The target is a glycosyltransferase family 2 protein from Flavobacteriales.

Target sequence (possibly one domain of the protein): MLSILIPVYNYAVSSLVEIVYKQALECNIPFEIICLDDASQFFLSENQKINQLKNTTYFILDKNIGRSAIRNLLARKAVYENLLFLDADTIPVTGNFISNCPRLY

Starting nanobody, numbered sequentially along the chain: QVQLVESGGGLVQAGGSLRLSCAASGFTFYRSIMGWYRQAPGKEREFVAAIQVITGTTYYADSVKGRFTISRDNAKNTVYLQMNSLKPEDTAVYYCAVIQPYRSSDPSSDNYWGQGTQVTVSS

Structure prediction before any mutation:
């Protein structure tokens, strides 16, 4: 059971999340994807598309709290014991880390 | 060391076009957010346009939507700003920037900036 946690600041992550979502579905495990946006100026509309996916949430904070604080907040919001942090600028390639999901069981 | 070198500024009549270039080095270009800002005399520096290099996703200030187009050439590590239908209000120094994709509570002053290029739009 896996919580995928993505801190976001001024970065479009909708494509990353769609790829990660597809890979997580293929693992056939309970999962969630939580994106917290640290009060970005850019790409808000693009990132809102993420909320169309099941088990996935994109939420915009009302003010910037910084990288350390938002990672702690993401960890507190996670409902599963296995946490996977992804940087917003992660390059999604087929089979990278979600393909290792049997090791998470 | 991050280096940003702008070019393509100049004098143009209202309704005209200019294309700005920004050659970038000293950082991982393909993972970056590149942007253009401008500063008119006596005003604060204001956002114009941004591009996420890896995806080509763009964002524009309302004042330039439909007139300006930001683009990039990954082979040349270069970002462009095509400025069409120029108005006298577009007169400013235009700055290329690397927009930090994440920072703590610091303000936007942590961006890396070029030296700027002057754009003057005459009536």
């Amino acid at each position: 059971m896996l919580s995928i946690l993505i801190p976001v600041y001024n970065y479009a992550v909708s494509s990353l999340v769609e790829i990660v979502y597809k890979q997580a579905l293929e693992c056939n495990i309970p999962f969630e994807i939580i994106c917290l946006d640290d009060a970005s100026q850019f790409f808000l509309s693009e990132n809102q598309k993420i909320n169309q996916l099941k088990n996935t949430t994109y939420f915009i904070l009302d003010k910037n709290i910084g990288r350390s604080a938002i990672r702690n907040l993401l960890a507190r919001k996670a409902v599963y014991e296995n946490l996977l942090f992804l940087d917003a600028d992660t390059i999604p390639v087929t089979g990278n880390f979600i393909s290792n999901c049997p090791r998470l069981y | 060391q991050v280096q940003l070198v702008e070019s393509g500024g100049g004098l143009v009549q209202a309704g005209g076009s200019l294309r700005l270039s920004c050659a970038a080095s000293g950082f991982t270009f393909y993972r970056s957010i590149m942007g253009w800002y401008r500063q008119a005399p006596g005003k604060e520096r204001e956002f114009v346009a941004a591009i996420q290099v890896i995806t080509g996703t763009t964002y524009y200030a309302d004042s330039v939507k439909g007139r300006f187009t930001i683009s990039r050439d990954n082979a040349k590590n270069t970002v462009y700003l095509q400025m069409n239908s120029l108005k006298p209000e577009d007169t400013a120094v235009y700055y290329c920037a690397v927009i930090q994709p994440y920072r703590s509570s610091d303000p936007s002053s942590d961006n890396y900036w070029g030296q700027g290029t002057q754009v003057t739009v005459s009536s």

All structures and binding changes described here are computed predictions, not measurements.

Trial 1 combines R31P, V53R and P101R, and compared with the starting nanobody, this binder shows a large predicted loss of affinity. In the binder's CDR1, R31 had made a backbone hydrogen bond to target Y11 and rested against target I91, while V53 and P101 contributed little contact. The variant cannot be placed reliably on the target. Proline may distort the CDR1 backbone, but its effect cannot be separated from that of the new arginines.

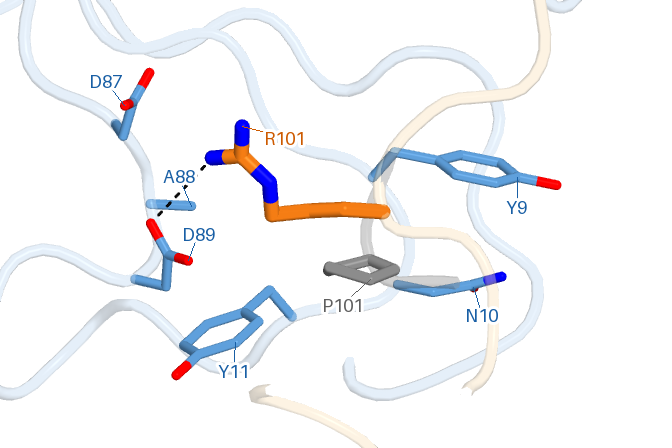
P101R near target Y9, N10, Y11 and D89, with the old side chain gray, the new one orange and target residues blue. Each close-up shows one of several predicted models, with close polar atoms joined by dashes; some don't hold up in repeat predictions, and the text doesn't count them.

Trial 2 is Y59L in CDR2, which on its own appears to disfavor modelled binding. The tyrosine lies against target F42 and F43, whereas leucine reaches only F42. Binder A50 also loses target F42, and binder Y102 loses target G66. A broad ring probably covers this aromatic patch better than a shorter, branched side chain.

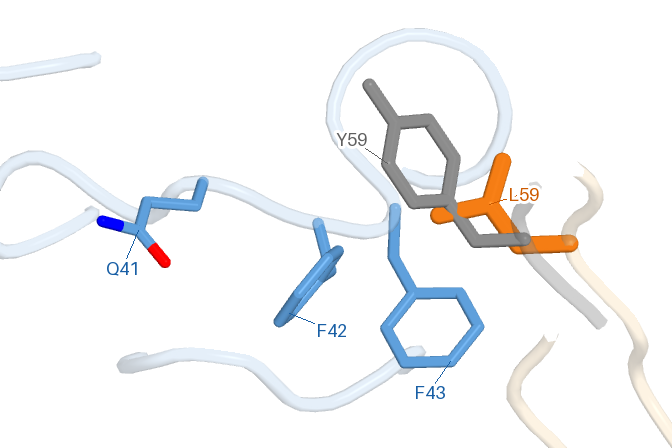
Y59L beside target Q41, F42 and F43.

Trial 3 brings Y30V, R31M and T57R. Think of the set as a major downgrade to predicted binding. All the replaced residues touched the target: Y30 at I91, R31 at Y11 and I91, and T57 at A12 and F43. No dependable complex emerges, so the damage could come from CDR1, CDR2 or both.

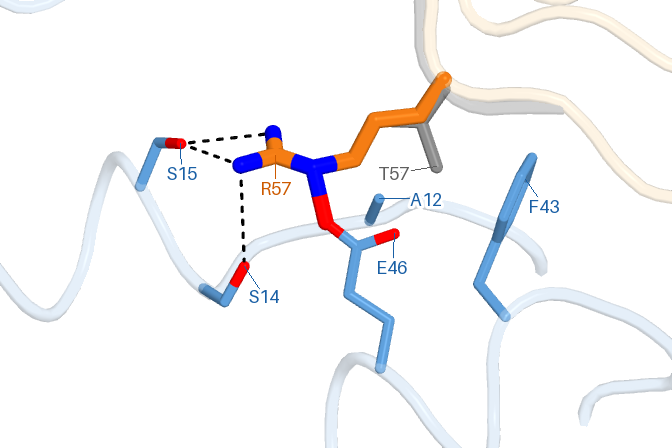
T57R with target A12, F43 and E46.

Trial 4 makes S104V in CDR3, and relative to the parent sequence, predicted affinity falls. Serine only grazed the target. Valine settles against target P7, R71 and F85 and makes a backbone hydrogen bond to D87, but the binder shifts. CDR3 gains other contacts, while binder Y30 and R31 lose target I91 and R31 loses its bond to target Y11. The new packing apparently fails to repay what CDR1 gives up.

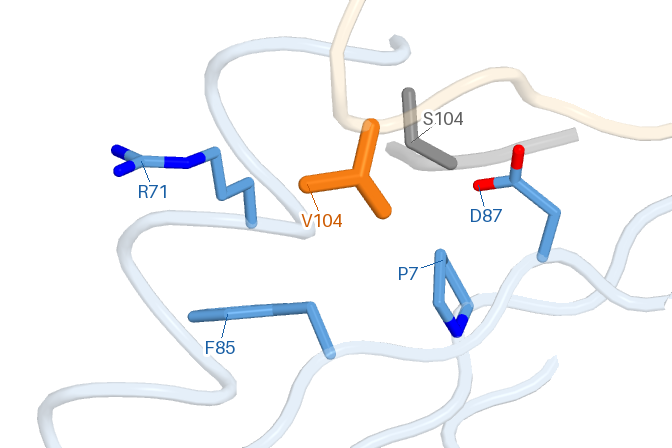
S104V among target P7, R71, F85 and D87, with the old binder overlaid on the new pose.

Trial 5 groups I33L, T58N and S104P, which together appear to strongly disfavor binding in the model. Binder I33 had nestled against target Y11 and F43, while T58 and S104 were peripheral. Leucine's different branching or proline's rigid backbone could be responsible, but the variant's placement is too uncertain to tell.

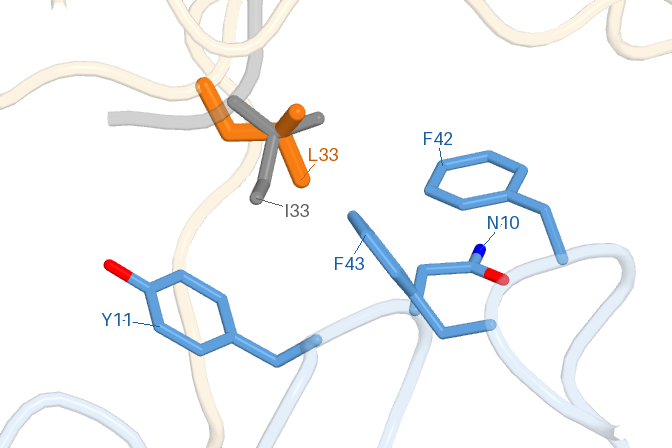
I33L near target Y11, F42 and F43.

Trial 6 brings T57S, Q100R and P101F. Think of these as an upgrade to predicted binding. S57 keeps target F43 and exchanges contact with A12 for a hydrogen bond to E46. F101 lies against target Y11 and D89, where proline merely brushed Y9, and R100 stays marginal, like the glutamine before it. Elsewhere, binder Y102 and S104 gain hydrogen bonds to target N64 and D87, respectively, while Y59 loses target F43 and R103 loses target Y9. The added bonds and packing plausibly help, though no single substitution can take the credit. All three enter the parent sequence.

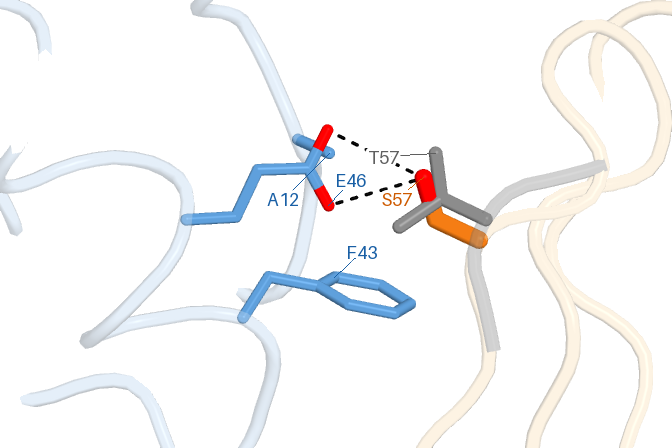
T57S with target A12, F43 and E46.

Trial 7 combines F101L, Y102H and S104T, and against the updated parent sequence, computed affinity drops sharply. This stretch of CDR3 was closely engaged: F101 with target Y11 and D89, Y102 through hydrogen bonds to target D38 and N64, and S104 through bonds to target R67 and D87. The substitutions look conservative, yet no convincing bound arrangement remains, suggesting that exact shape matters here.

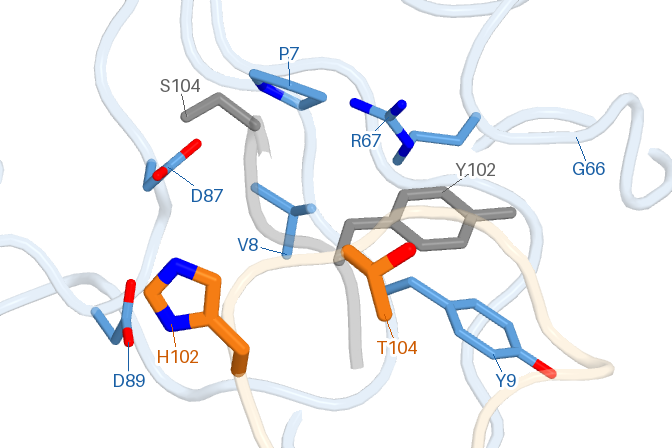
Y102H and S104T near target Y9, R67 and D87, with the variant overlaid on the earlier pose.

Trial 8 is F101I, which by itself appears to favor modelled binding. Isoleucine retains target Y11 and D89 and adds N10, while binder R31 gains a hydrogen bond to the backbone of target D89. A compact, branched hydrophobe seems to fit between these target loops better than a ring. I101 is carried forward.

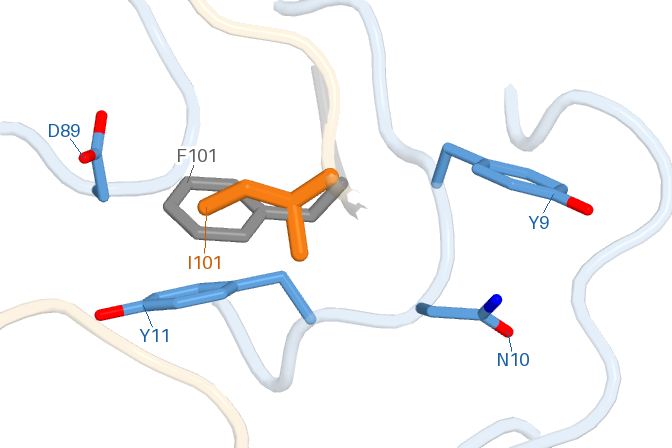
F101I among target Y9, N10, Y11 and D89.

Trial 9 is R103G, best read as a steep downgrade to predicted binding. The arginine rested on target D89 and formed a salt bridge with it. Glycine removes that charge pairing and makes the loop more flexible, and either effect might explain why the model finds no reliable complex.

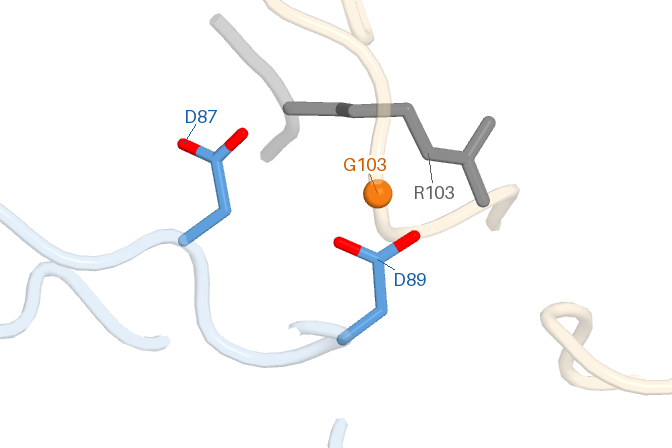
R103G beside target D87 and D89, with the variant overlaid on the earlier pose.

Trial 10 makes Y102S, and the binder shows a large loss of expected affinity compared with the parent sequence. The tyrosine contacted target Y9, D38, G66, R67 and I70, with hydrogen bonds to D38 and N64. Serine keeps a hydroxyl but is presumably too short to fill that space or reach those partners. Its binding mode is unresolved.

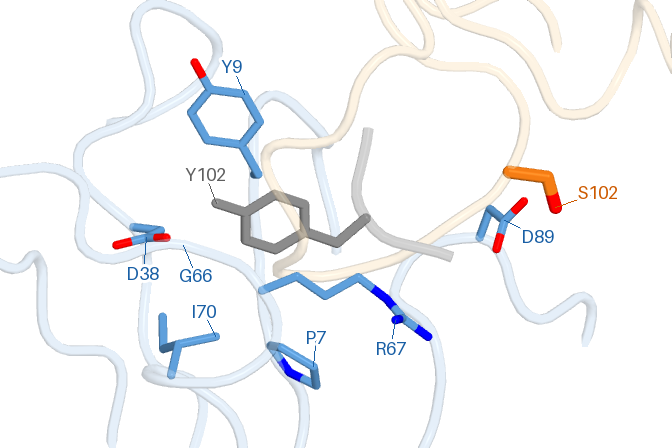
Y102S near target Y9, D38, R67 and I70, superimposed on the earlier pose.

Trial 11, Y102L, appears on its own to strongly disfavor computed binding. Leucine offers hydrophobic bulk, but has neither the flat ring nor a hydroxyl for target D38 and N64, and again there is no trustworthy structure. Alongside the serine result, this suggests that the site needs tyrosine's combination of ring, reach and hydrogen bonding.

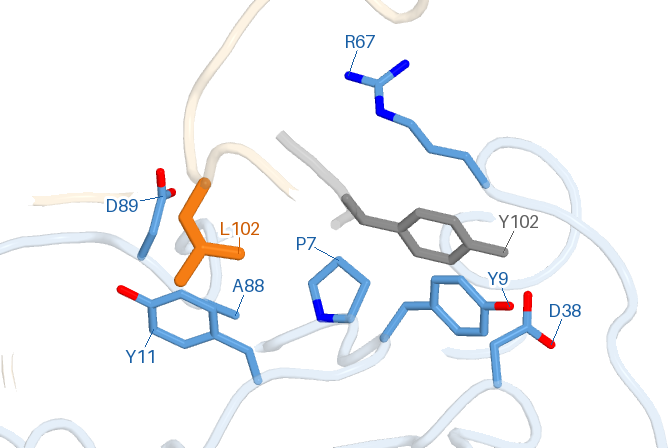
Y102L near target P7, Y9, D38 and R67, superimposed on the earlier pose.

Trial 12 is R100W. Think of it as a severe downgrade to predicted binding. The arginine only skimmed target Y9 and N10, so its contacts do not explain why the variant cannot be docked with confidence. Tryptophan might crowd its neighbors or reshape CDR3.

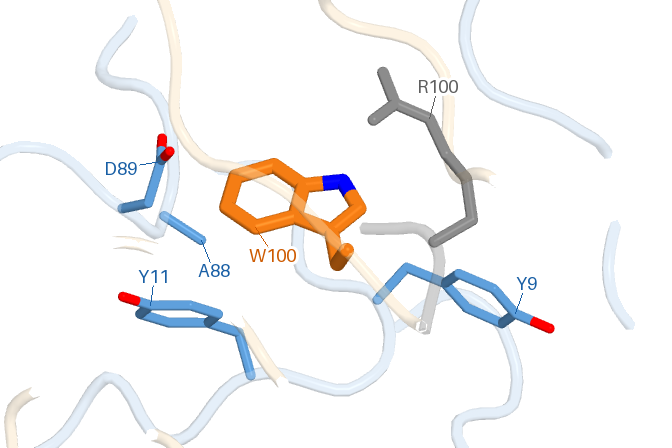
R100W near target Y9, Y11, A88 and D89, superimposed on the earlier pose.

Trial 13 makes I33V in CDR1, and compared with the parent sequence, the binder gains predicted affinity. Valine touches target Y11 and F43 just as isoleucine did, so the contacts offer no explanation. Possibly, trimming a carbon while keeping the beta branch eases the fit against these rings. V33 joins the parent sequence.

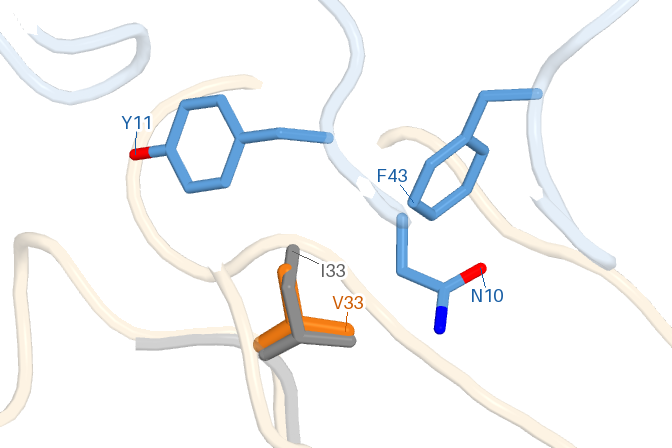
I33V beside target N10, Y11 and F43.

Trial 14 is I101F, which taken alone appears to disfavor modelled binding. Phenylalanine keeps target Y11 and D89 but gives up N10. Although binder I54 picks up target I91, R103 loses its packing against target D89 and S104 loses a hydrogen bond to target R67. The larger ring seems to unsettle the neighboring CDR3 residues.

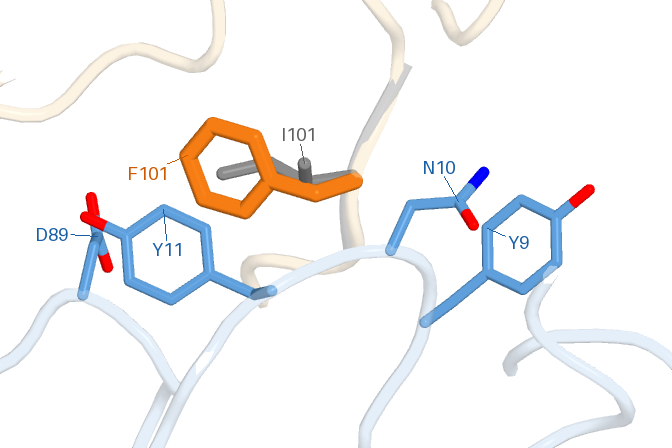
I101F among target Y9, N10, Y11 and D89.

Trial 15 repeats R103G, now with V33 present, and amounts to a large downgrade to predicted binding. This time a complex can be modelled. The salt bridge to target D89 is gone, and binder I101 loses target N10, Y11 and D89. New contacts from binder I54, R100 and Y102 do not appear to compensate. In this background, R103 probably also helps hold I101 in place.

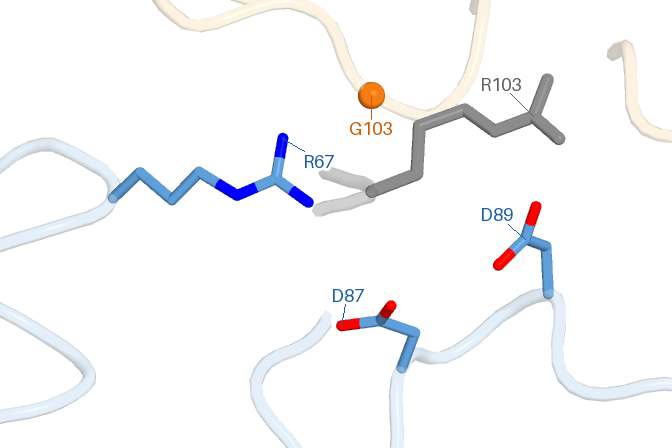
R103G with target R67, D87 and D89.

Trial 16 makes I54G in CDR2, and predicted affinity is essentially unchanged from the parent sequence. Isoleucine had only glancing contact with target Y11 and I91, and glycine makes no lasting contact, so this side chain seems dispensable. The parent sequence keeps I54.

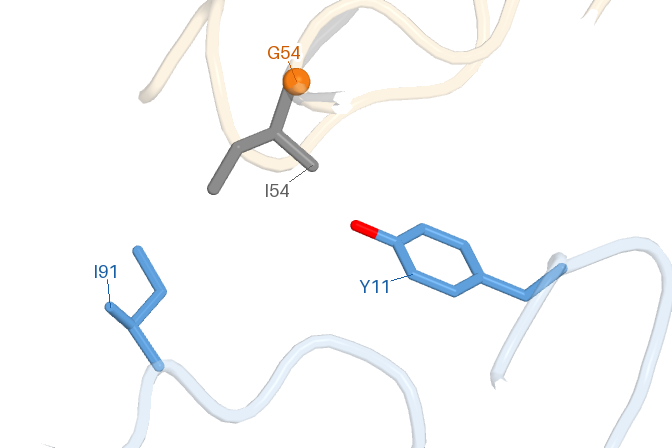
I54G near target Y11 and I91.

Trial 17 combines V53I, I101F and R103G, which together appear roughly binding-neutral in the model. Position 53 still has no stable contact. F101 now reaches target N10 as well as Y11 and D89, and G103 makes a backbone hydrogen bond to target R67. Binder Y102 loses target N64, G66 and I70 but bonds to the R67 backbone, while binder I54 and S104 gain packing against target I91 and D87, respectively. I101F and R103G each hurt alone, so glycine may let the loop rearrange around the ring, though a role for V53I cannot be excluded. None of these substitutions is kept.

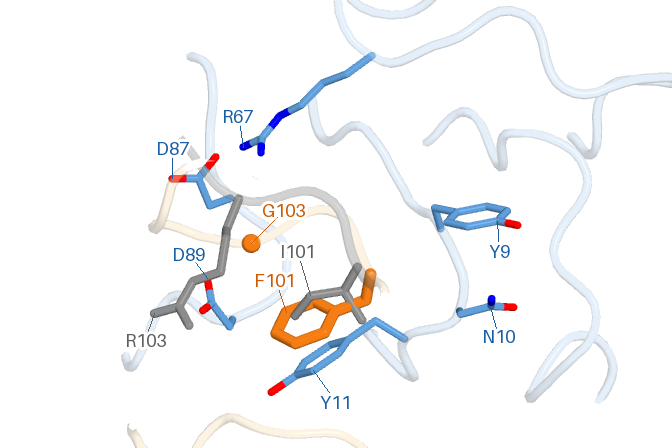
I101F and R103G with target N10, Y11, R67 and D89.

The best design overall carries I33V, T57S, Q100R and P101I, and is predicted to bind far better than the starting nanobody: QVQLVESGGGLVQAGGSLRLSCAASGFTFYRSVMGWYRQAPGKEREFVAAIQVITGSTYYADSVKGRFTISRDNAKNTVYLQMNSLKPEDTAVYYCAVIRIYRSSDPSSDNYWGQGTQVTVSS

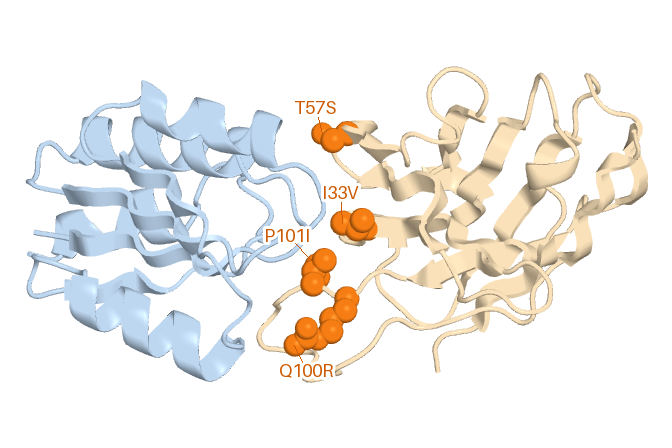
The whole final complex, with the target pale blue, the binder pale orange and the side chains that differ from the start as orange spheres.

For this target, the predictions favor a CDR3 that combines close packing with polar contacts: isoleucine at 101 against target N10, Y11 and D89, tyrosine at 102 bonding to target D38 and N64, arginine at 103 pairing with target D89, and serine at 104 bonding to target R67 and D87.

The target's aromatic Y11, F42 and F43 are best covered by mostly hydrophobic residues, with a small valine at binder position 33 and a tyrosine at 59, supported by F47, A50 and I99. Around them, binder Q52 and S57 supply hydrogen bonds to target A12 and E46, Y30 leans on target I91, and R31 links target Y11 and D89.

The predictions argue against replacing binder Y102, or introducing tryptophan at 100, leucine at 59 or valine at 104. They also discourage removing R103, which is tolerated only alongside other substitutions, and gaining CDR3 packing at the cost of CDR1's hold on the target.